# Reading nanobody substitutions against 4a-hydroxytetrahydrobiopterin dehydratase

The target is 4a-hydroxytetrahydrobiopterin dehydratase from Ottowia, possibly one domain of it: MNIEAIPTGWQRTTQDGTPAIERRWRFADFHQTMAFVNAVAGVAHAQDHHPELAVGYGHCTVRYTTHDAGGLTARDLAAAEAVNALPQGQQQDAA

The starting nanobody, numbered sequentially rather than by an antibody scheme: EVQLVESGGGTVQPGGSLRLSCEVSGTDVRILYEGWDRQAPGKQRELVATISSSGRLVYADSVKGRFAISRDKDKNTVYLEMNNLKPEDTAVYYCDVLYFDLTTGRYPRSWGQGTQVTVSS

Predicted starting complex, target first:
Amino acid sequence: MNIEAIPTGWQRTTQDGTPAIERRWRFADFHQTMAFVNAVAGVAHAQDHHPELAVGYGHCTVRYTTHDAGGLTARDLAAAEAVNALPQGQQQDAA
Amino acid sequence: EVQLVESGGGTVQPGGSLRLSCEVSGTDVRILYEGWDRQAPGKQRELVATISSSGRLVYADSVKGRFAISRDKDKNTVYLEMNNLKPEDTAVYYCDVLYFDLTTGRYPRSWGQGTQVTVSS
């Protein structure tokens, strides 16, 4: 398993047995959470590559996989890097 | 909006090298990533390489170790250095930019008209 290929802050996981990557963001309130969610939606639409989202009051988890490929592809990694670059999700103390 | 000007394509023998360039211009935009896609005859367009605004790199498995993407911020230019070229690399290569448009609040994606790379035996 090559963990250096995974974008910063993302972890390997599965989606119904399919390899995937995900990252969780935290926010002070729902306004900030939804600003991030809407930015992710904009990126996903532009790339025609859509993640699974889990959204709560002060958090959002973004998960990518390429269903037609049965796992992770370069498209998933590029999409995750684009989400990492969103100003709405940038944090001082990123792990 | 963003304007893209690609150059550097051509015909080379197997094992040869080429350097593609893409000059990226625009106002009131925030770049999320820049990169290169390619499309060979009869195949779907595929991602080749990207460089994020933070400098993180992504490569397709088929080009790892042979291709290198880089950015010259002073020239607003993204490069793809292609080494040890193979007939399978023959394709039209497109510069590809994802950005945030500060004027419209949208995330447009722009790409150029493409530059032909031909690796002939």

All structures and binding effects here are computed estimates, and none has been tested experimentally.

## Step 1: p.Leu32Val and p.Tyr107Leu

Making p.Leu32Val in CDR1 and p.Tyr107Leu in CDR3 gives a large predicted loss against the starting design, which remains the parent. There, the binder's Leu32 rests against target Ala85 and Leu86, while its Tyr107 covers Ala39, Gly42, Val43 and Leu86. The variant has no reliable pose, so its contacts cannot be read. Both replacements are smaller and may leave this nonpolar surface poorly covered.

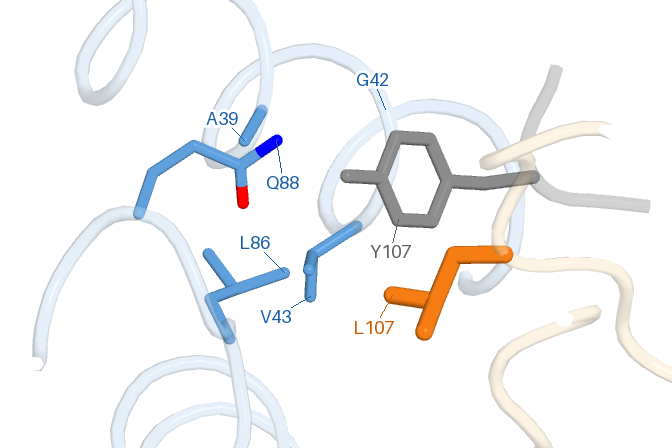
The p.Tyr107Leu substitution near target Ala39, Gly42, Val43 and Leu86, with the old side chain gray, the new one orange and target residues blue. Dashes in these pictures mark polar contacts in a single prediction; the text goes by what most predictions agree on, which may be fewer bonds.

## Step 2: p.Leu32Arg, p.Arg56Leu and p.Tyr59Ala

With p.Leu32Arg in CDR1 plus p.Arg56Leu and p.Tyr59Ala in CDR2, predicted affinity is far lower, and the parent stays. The binder's Arg56 forms a salt bridge with target Glu81, which leucine cannot do. Arginine at 32 brings charge to a nonpolar contact, and Tyr59 only grazes target Ala74 in the parent. No convincing pose emerges, and the three effects cannot be separated.

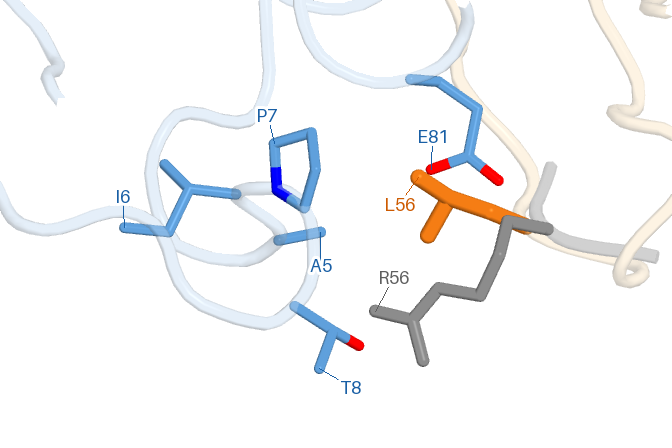
The p.Arg56Leu substitution with target Ile6, Pro7 and Glu81.

## Step 3: p.Ser52Tyr and p.Tyr107Pro

The variant carrying p.Ser52Tyr in CDR2 and p.Tyr107Pro in CDR3 is a poorer predicted binder and is dropped. The parent's Ser52 just brushes target Glu81, so tyrosine adds bulk close to the target. Proline at 107 removes the broad aromatic face and restricts the loop backbone. Either could matter, but the binding geometry is too uncertain to say.

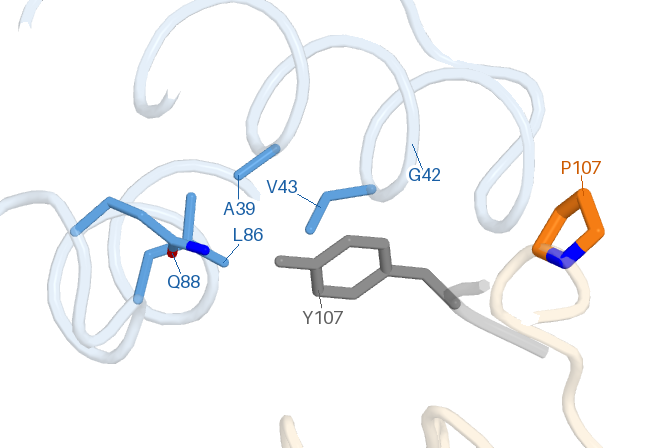
The p.Tyr107Pro substitution, laid onto the parent's pose, near target Ala39, Gly42, Val43 and Leu86.

## Step 4: p.Ser54Tyr and p.Arg109Lys

Combining p.Ser54Tyr in CDR2 with p.Arg109Lys in CDR3 gives a predicted gain, and this becomes the parent. The binder's Ser54 has no consistent target contact, whereas the longer tyrosine lies against target Ala85 and hydrogen bonds to Gln90. Lysine at 109 keeps arginine's charge and its contact with target Ala46. The new contacts suggest tyrosine contributes, although neither substitution is tested alone.

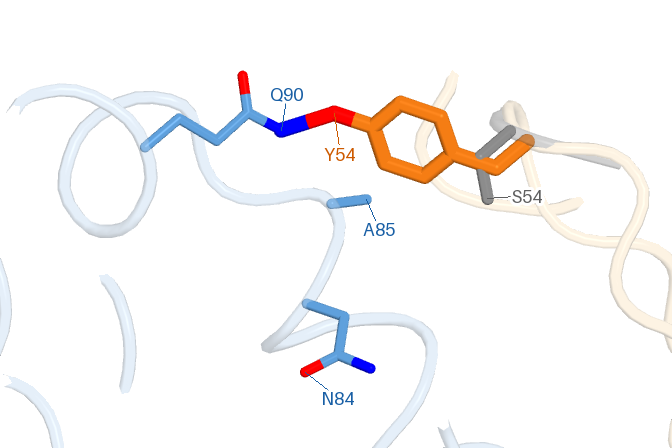
The p.Ser54Tyr substitution with target Asn84, Ala85 and Gln90.

## Step 5: p.Ser52Met, p.Arg56Lys and p.Val58Ile

Three CDR2 substitutions, p.Ser52Met, p.Arg56Lys and p.Val58Ile, yield a better predicted binder, and all are carried forward. Methionine at 52 turns a glancing contact with target Glu81 into real packing. Lysine at 56 retains the salt bridge to Glu81, though it gives up arginine's hydrogen bond to the target's Ile6 backbone. Isoleucine at 58 keeps valine's contacts with target Ala74, Leu77 and Ala78 and also reaches Glu81.

Meanwhile, the binder's Tyr54 trades target Ala85 and Gln90 for a hydrogen bond to Glu81, and its Leu32 also lets go of Ala85. The benefit plausibly comes from CDR2 closing around one glutamate, with nonpolar groups against its stem and polar groups at its carboxylate.

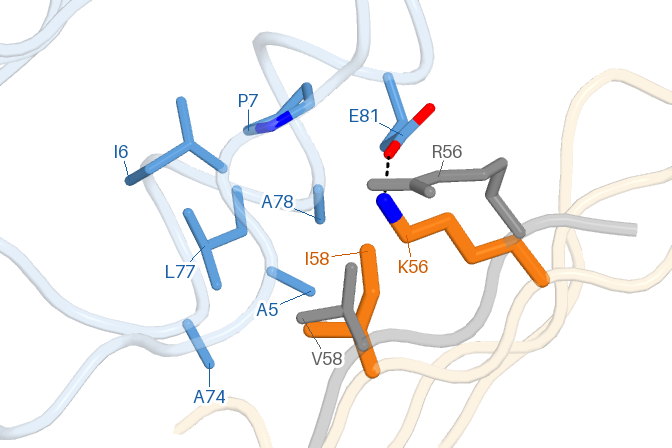
The p.Val58Ile and p.Arg56Lys substitutions with target Ile6, Ala74, Leu77, Ala78 and Glu81.

## Step 6: p.Tyr54Pro and p.Ile58Leu

The pair p.Tyr54Pro and p.Ile58Leu is far inferior by the score and is discarded. The complex cannot be modeled with confidence. Proline cannot supply Tyr54's hydrogen bond to target Glu81 and may distort CDR2. Leucine matches isoleucine in size but branches farther from the backbone, so it may fit the target's Ala74, Leu77 and Ala78 differently.

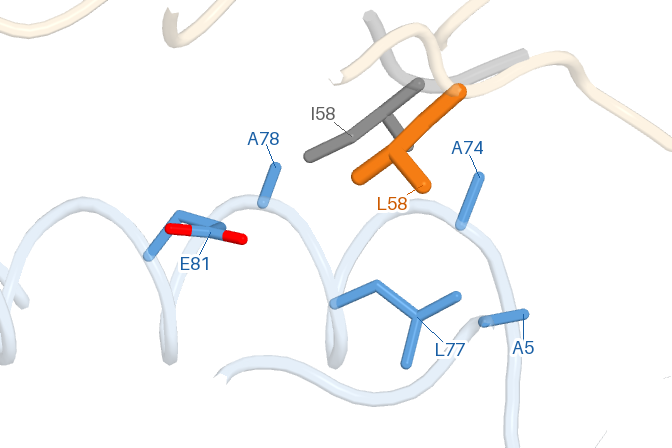
The p.Ile58Leu substitution with target Ala74, Leu77, Ala78 and Glu81.

## Step 7: p.Leu32Met, p.Ile58Phe and p.Tyr107Phe

Predicted affinity falls sharply with p.Leu32Met, p.Ile58Phe and p.Tyr107Phe, so the parent is kept. Its Leu32 now only skims target Ala82 and Leu86, while its Tyr107 contacts Ala39, Val43 and Leu86 and hydrogen bonds to Gln88. Phenylalanine at 107 lacks the hydroxyl, and a ring at 58 may be too bulky against the target helix. Without a dependable pose, both explanations remain guesses.

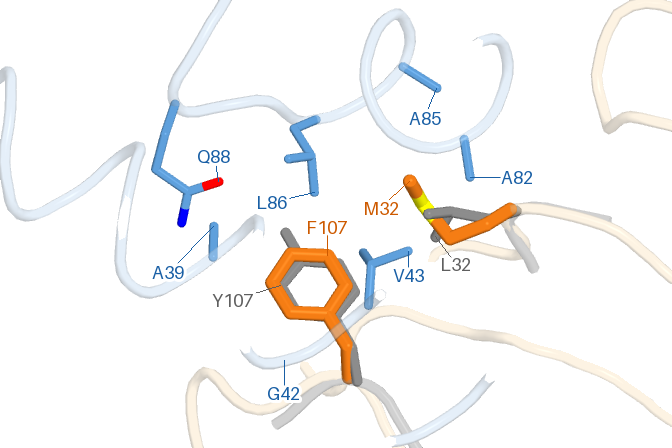
The p.Tyr107Phe and p.Leu32Met substitutions with target Ala39, Val43, Ala82, Leu86 and Gln88.

## Step 8: p.Lys56Asp and p.Tyr107Asp

Introducing p.Lys56Asp and p.Tyr107Asp causes a large predicted loss, and neither is retained. Aspartate at 56 replaces the salt bridge partner of target Glu81 with a like charge. At 107, it offers a short, charged group to the nonpolar target residues Ala39, Val43 and Leu86. No trustworthy pose is found, but repulsion and the cost of burying charge are both reasonable suspects.

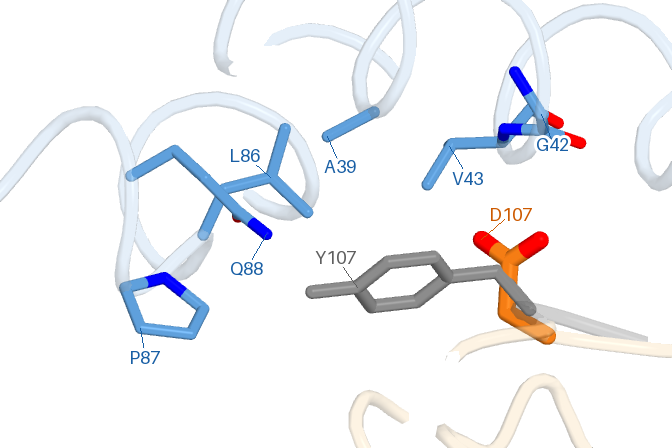
The p.Tyr107Asp substitution, laid onto the parent's pose, near target Ala39, Val43, Leu86 and Gln88.

## Step 9: p.Leu32Phe and p.Tyr33Phe

In CDR1, p.Leu32Phe with p.Tyr33Phe makes a much poorer predicted binder, leaving the parent in place. The binder's Tyr33 sits against target Ala82 and hydrogen bonds to Gln47. Phenylalanine preserves the ring but cannot make that bond, and a second ring at 32 may crowd the loop. The variant's placement is too uncertain to tell which matters more.

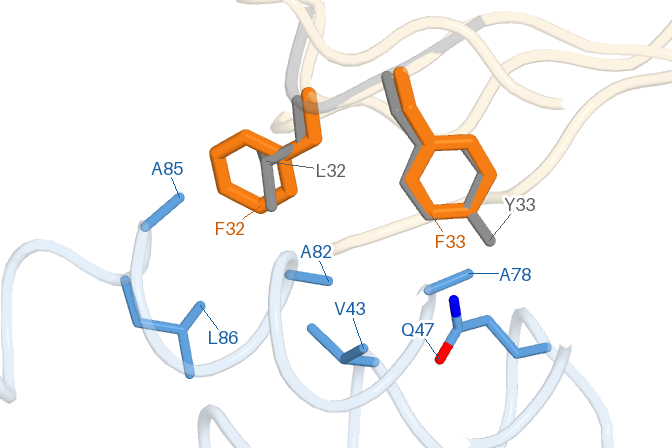
The p.Tyr33Phe and p.Leu32Phe substitutions with target Gln47, Ala82, Ala85 and Leu86.

## Step 10: p.Leu32Ile, p.Tyr54Phe and p.Lys109Leu

Together, p.Leu32Ile, p.Tyr54Phe and p.Lys109Leu lower predicted affinity, and the parent stands. Isoleucine at 32 makes firmer contact with target Ala82, and leucine at 109 still meets target Ala46 but removes a charge. Phenylalanine at 54 loses the hydrogen bond to target Glu81 and scarcely reaches it. That bond is the most visible casualty, but it need not be the cause.

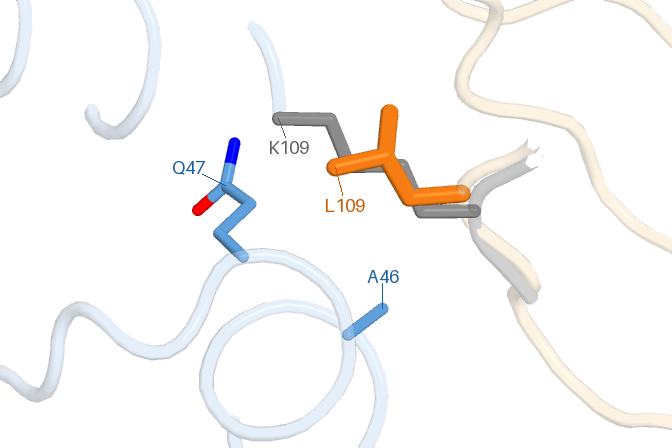
The p.Lys109Leu substitution with target Ala46 and Gln47.

## Step 11: p.Tyr33Val and p.Leu98Phe

Pairing p.Tyr33Val in CDR1 with p.Leu98Phe in CDR3 is far inferior by the score, so neither goes forward. Valine cannot reproduce Tyr33's hydrogen bond to target Gln47 and has less surface to offer Ala82. The binder's Leu98 lies against target Val43, where a rigid ring may not fit. These are inferences from the parent, since the variant has no well-defined pose.

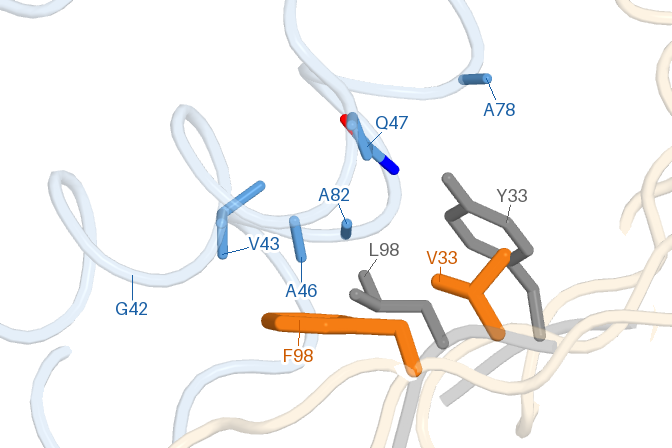
The p.Leu98Phe and p.Tyr33Val substitutions with target Val43, Gln47 and Ala82.

## Step 12: p.Thr103Val and p.Pro108Ile

The CDR3 substitutions p.Thr103Val and p.Pro108Ile raise predicted affinity, and the variant becomes the parent. Position 103 has no persistent target contact before or after, and 108 only grazes target Ala46 either way. Their neighbors shift instead: the binder's Leu98 moves from target Val43 to Gln47, while its Tyr107 gains Gly42 and loses the hydrogen bond to Gln88. The loop may be settling differently, but direct contacts do not explain the gain.

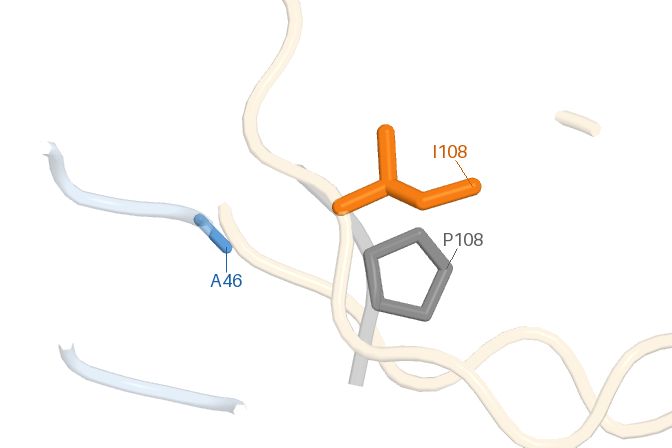
The p.Pro108Ile substitution beside target Ala46.

## Step 13: p.Tyr54Ser and p.Lys109Asn

With p.Tyr54Ser and p.Lys109Asn, predicted affinity is essentially unchanged, and the parent is retained. Its Tyr54 hydrogen bonds to both the side chain and backbone of target Glu81, whereas serine makes no lasting contact. Asparagine at 109 sits against target Ala46, which lysine now barely reaches. Either the effects offset each other or Tyr54's bonds are worth little, which cautions against blaming step 10 on the missing hydroxyl.

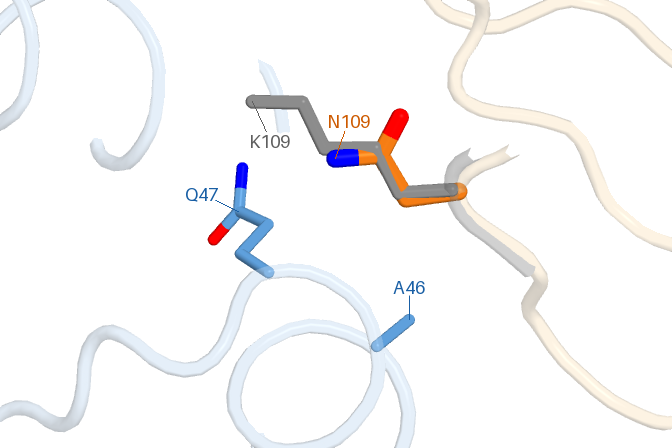
The p.Lys109Asn substitution with target Ala46 and Gln47.

## Step 14: p.Ile58Phe and p.Tyr107Ile

A large predicted loss follows p.Ile58Phe and p.Tyr107Ile, and both are set aside. Isoleucine at 107 is hydrophobic but lacks the flat ring that covers target Gly42, Val43 and Leu86. Phenylalanine at 58 again adds bulk facing target Ala74, Leu77 and Ala78. As in step 7, both positions change and no credible pose results, so their effects remain entangled.

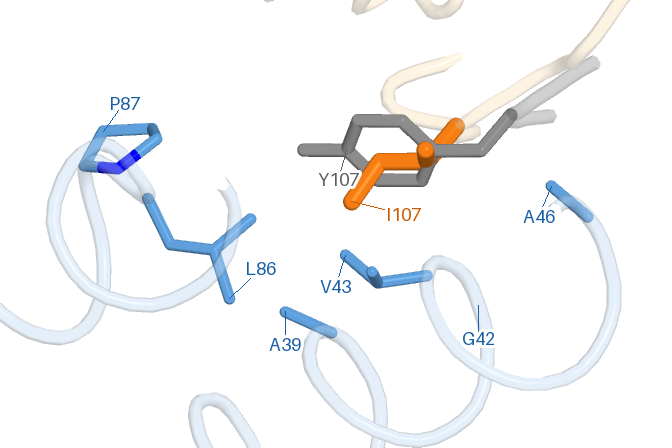
The p.Tyr107Ile substitution with target Gly42, Val43 and Leu86.

## Step 15: p.Tyr33Asn and p.Lys56Tyr

The design with p.Tyr33Asn and p.Lys56Tyr is a far poorer predicted binder and does not replace the parent. Asparagine can form hydrogen bonds but may be too short to reach target Gln47 from position 33. Tyrosine at 56 has no positive charge to pair with target Glu81. Two polar anchors are probably lost, though the model cannot place this variant confidently.

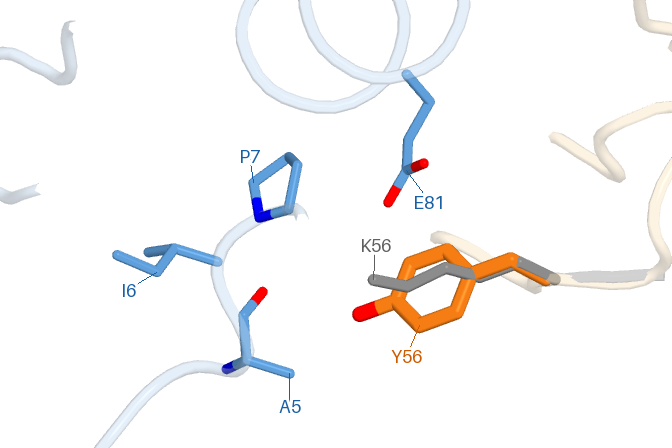
The p.Lys56Tyr substitution, laid onto the parent's pose, near target Ile6, Pro7 and Glu81.

## Step 16: p.Tyr54Asn and p.Ile58Trp

Predicted affinity is much lower with p.Tyr54Asn and p.Ile58Trp, so the parent carries on. Asparagine at 54 loses the hydrogen bonds to target Glu81. Tryptophan at 58, despite its size, keeps only target Ala74 and Leu77, losing Ala78 and Glu81, while the binder's Tyr33 gains packing against target Gln47. Since step 13 tolerates losing Tyr54's bonds, a poor fit at 58 is the likelier explanation.

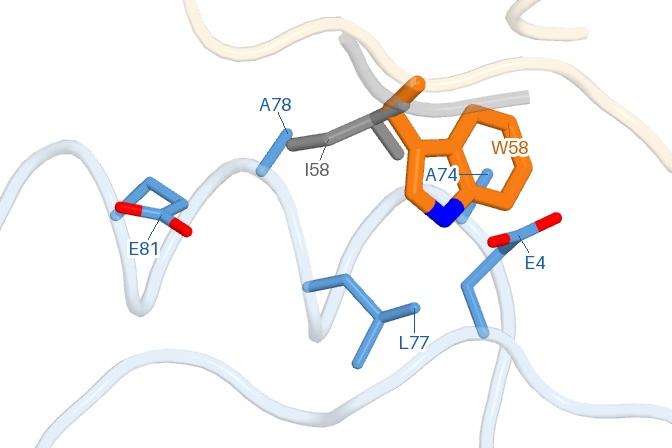
The p.Ile58Trp substitution with target Ala74, Leu77, Ala78 and Glu81.

## Step 17: p.Ile58Met and p.Lys109Ile

Applying p.Ile58Met and p.Lys109Ile produces a large predicted loss, and the parent is unchanged. Methionine at 58 retains target Leu77, Ala78 and Glu81 but misses Ala74. Isoleucine at 109 rests on target Ala46, and the binder's Leu32 gains contact with Ala82. These modest shifts do not account for the size of the loss, although flexible methionine may hold the helix less well than isoleucine.

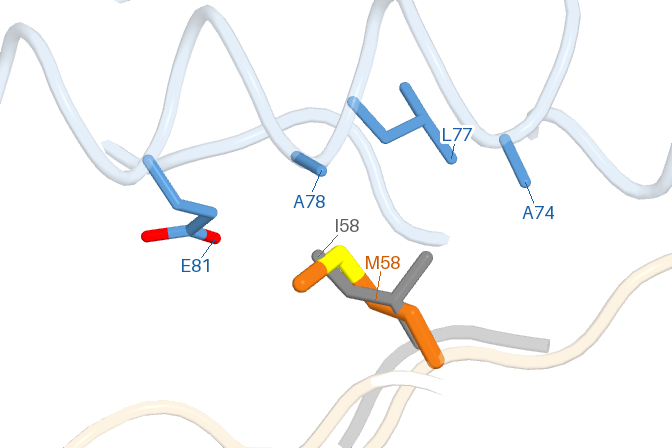
The p.Ile58Met substitution with target Ala74, Leu77, Ala78 and Glu81.

## Step 18: p.Leu32Tyr and p.Tyr33Phe

The combination of p.Leu32Tyr and p.Tyr33Phe is much inferior by the score and is not adopted. Tyrosine at 32 packs against target Ala82 and Leu86, more contact than leucine makes. However, phenylalanine at 33 loses the hydrogen bond to target Gln47 and only brushes Gln47 and Ala78, while the binder's Ile58 loses target Glu81. The added packing apparently cannot compensate, and it may itself displace the binder.

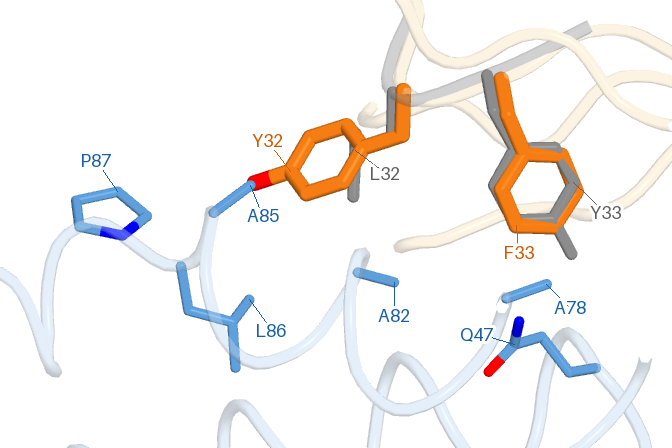
The p.Leu32Tyr and p.Tyr33Phe substitutions with target Gln47, Ala78, Ala82 and Leu86.

## What the predictions favor for this target

The best design is the step 12 variant: EVQLVESGGGTVQPGGSLRLSCEVSGTDVRILYEGWDRQAPGKQRELVATIMSYGKLIYADSVKGRFAISRDKDKNTVYLEMNNLKPEDTAVYYCDVLYFDLVTGRYIKSWGQGTQVTVSS

It carries p.Ser52Met, p.Ser54Tyr, p.Arg56Lys, p.Val58Ile, p.Thr103Val, p.Pro108Ile and p.Arg109Lys. It is a far better predicted binder than the start, with a confidently modeled interface.

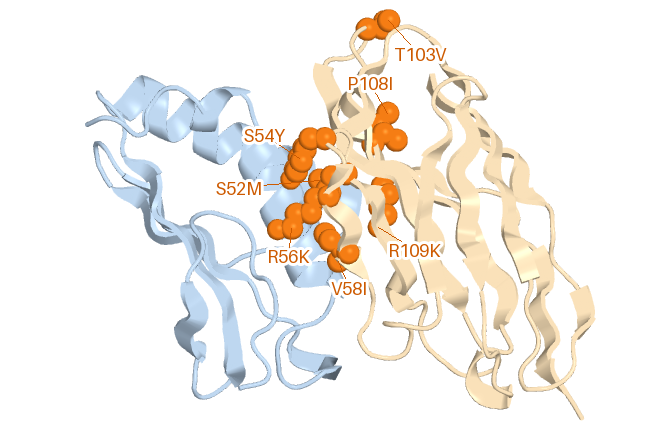
The whole final complex, with the target pale blue, the binder pale orange and side chains that differ from the start shown as orange spheres.

Because substitutions always come in groups, the preferences at individual positions are inferences. Around target Glu81, the predictions favor a positive charge at binder position 56, supported by packing from Met52. Tyr54 adds hydrogen bonds there but appears replaceable. Against target Ala74, Leu77 and Ala78, they favor a compact, beta-branched side chain at 58, with isoleucine in the best design. The binder's framework Leu47 extends this contact over target Ala74 and Arg75.

At target Gln47, the predictions favor the reach and hydroxyl of binder Tyr33, with Leu98 packing alongside. Over target Gly42, Val43 and Leu86, they favor the broad ring of Tyr107.

The changes to avoid are removing the positive charge at 56, replacing Tyr33 or Tyr107, and putting leucine, methionine or an aromatic residue at 58. Every variant with one of these changes is a poorer predicted binder, as is every variant that replaces Leu32, even when the new side chain makes more contact.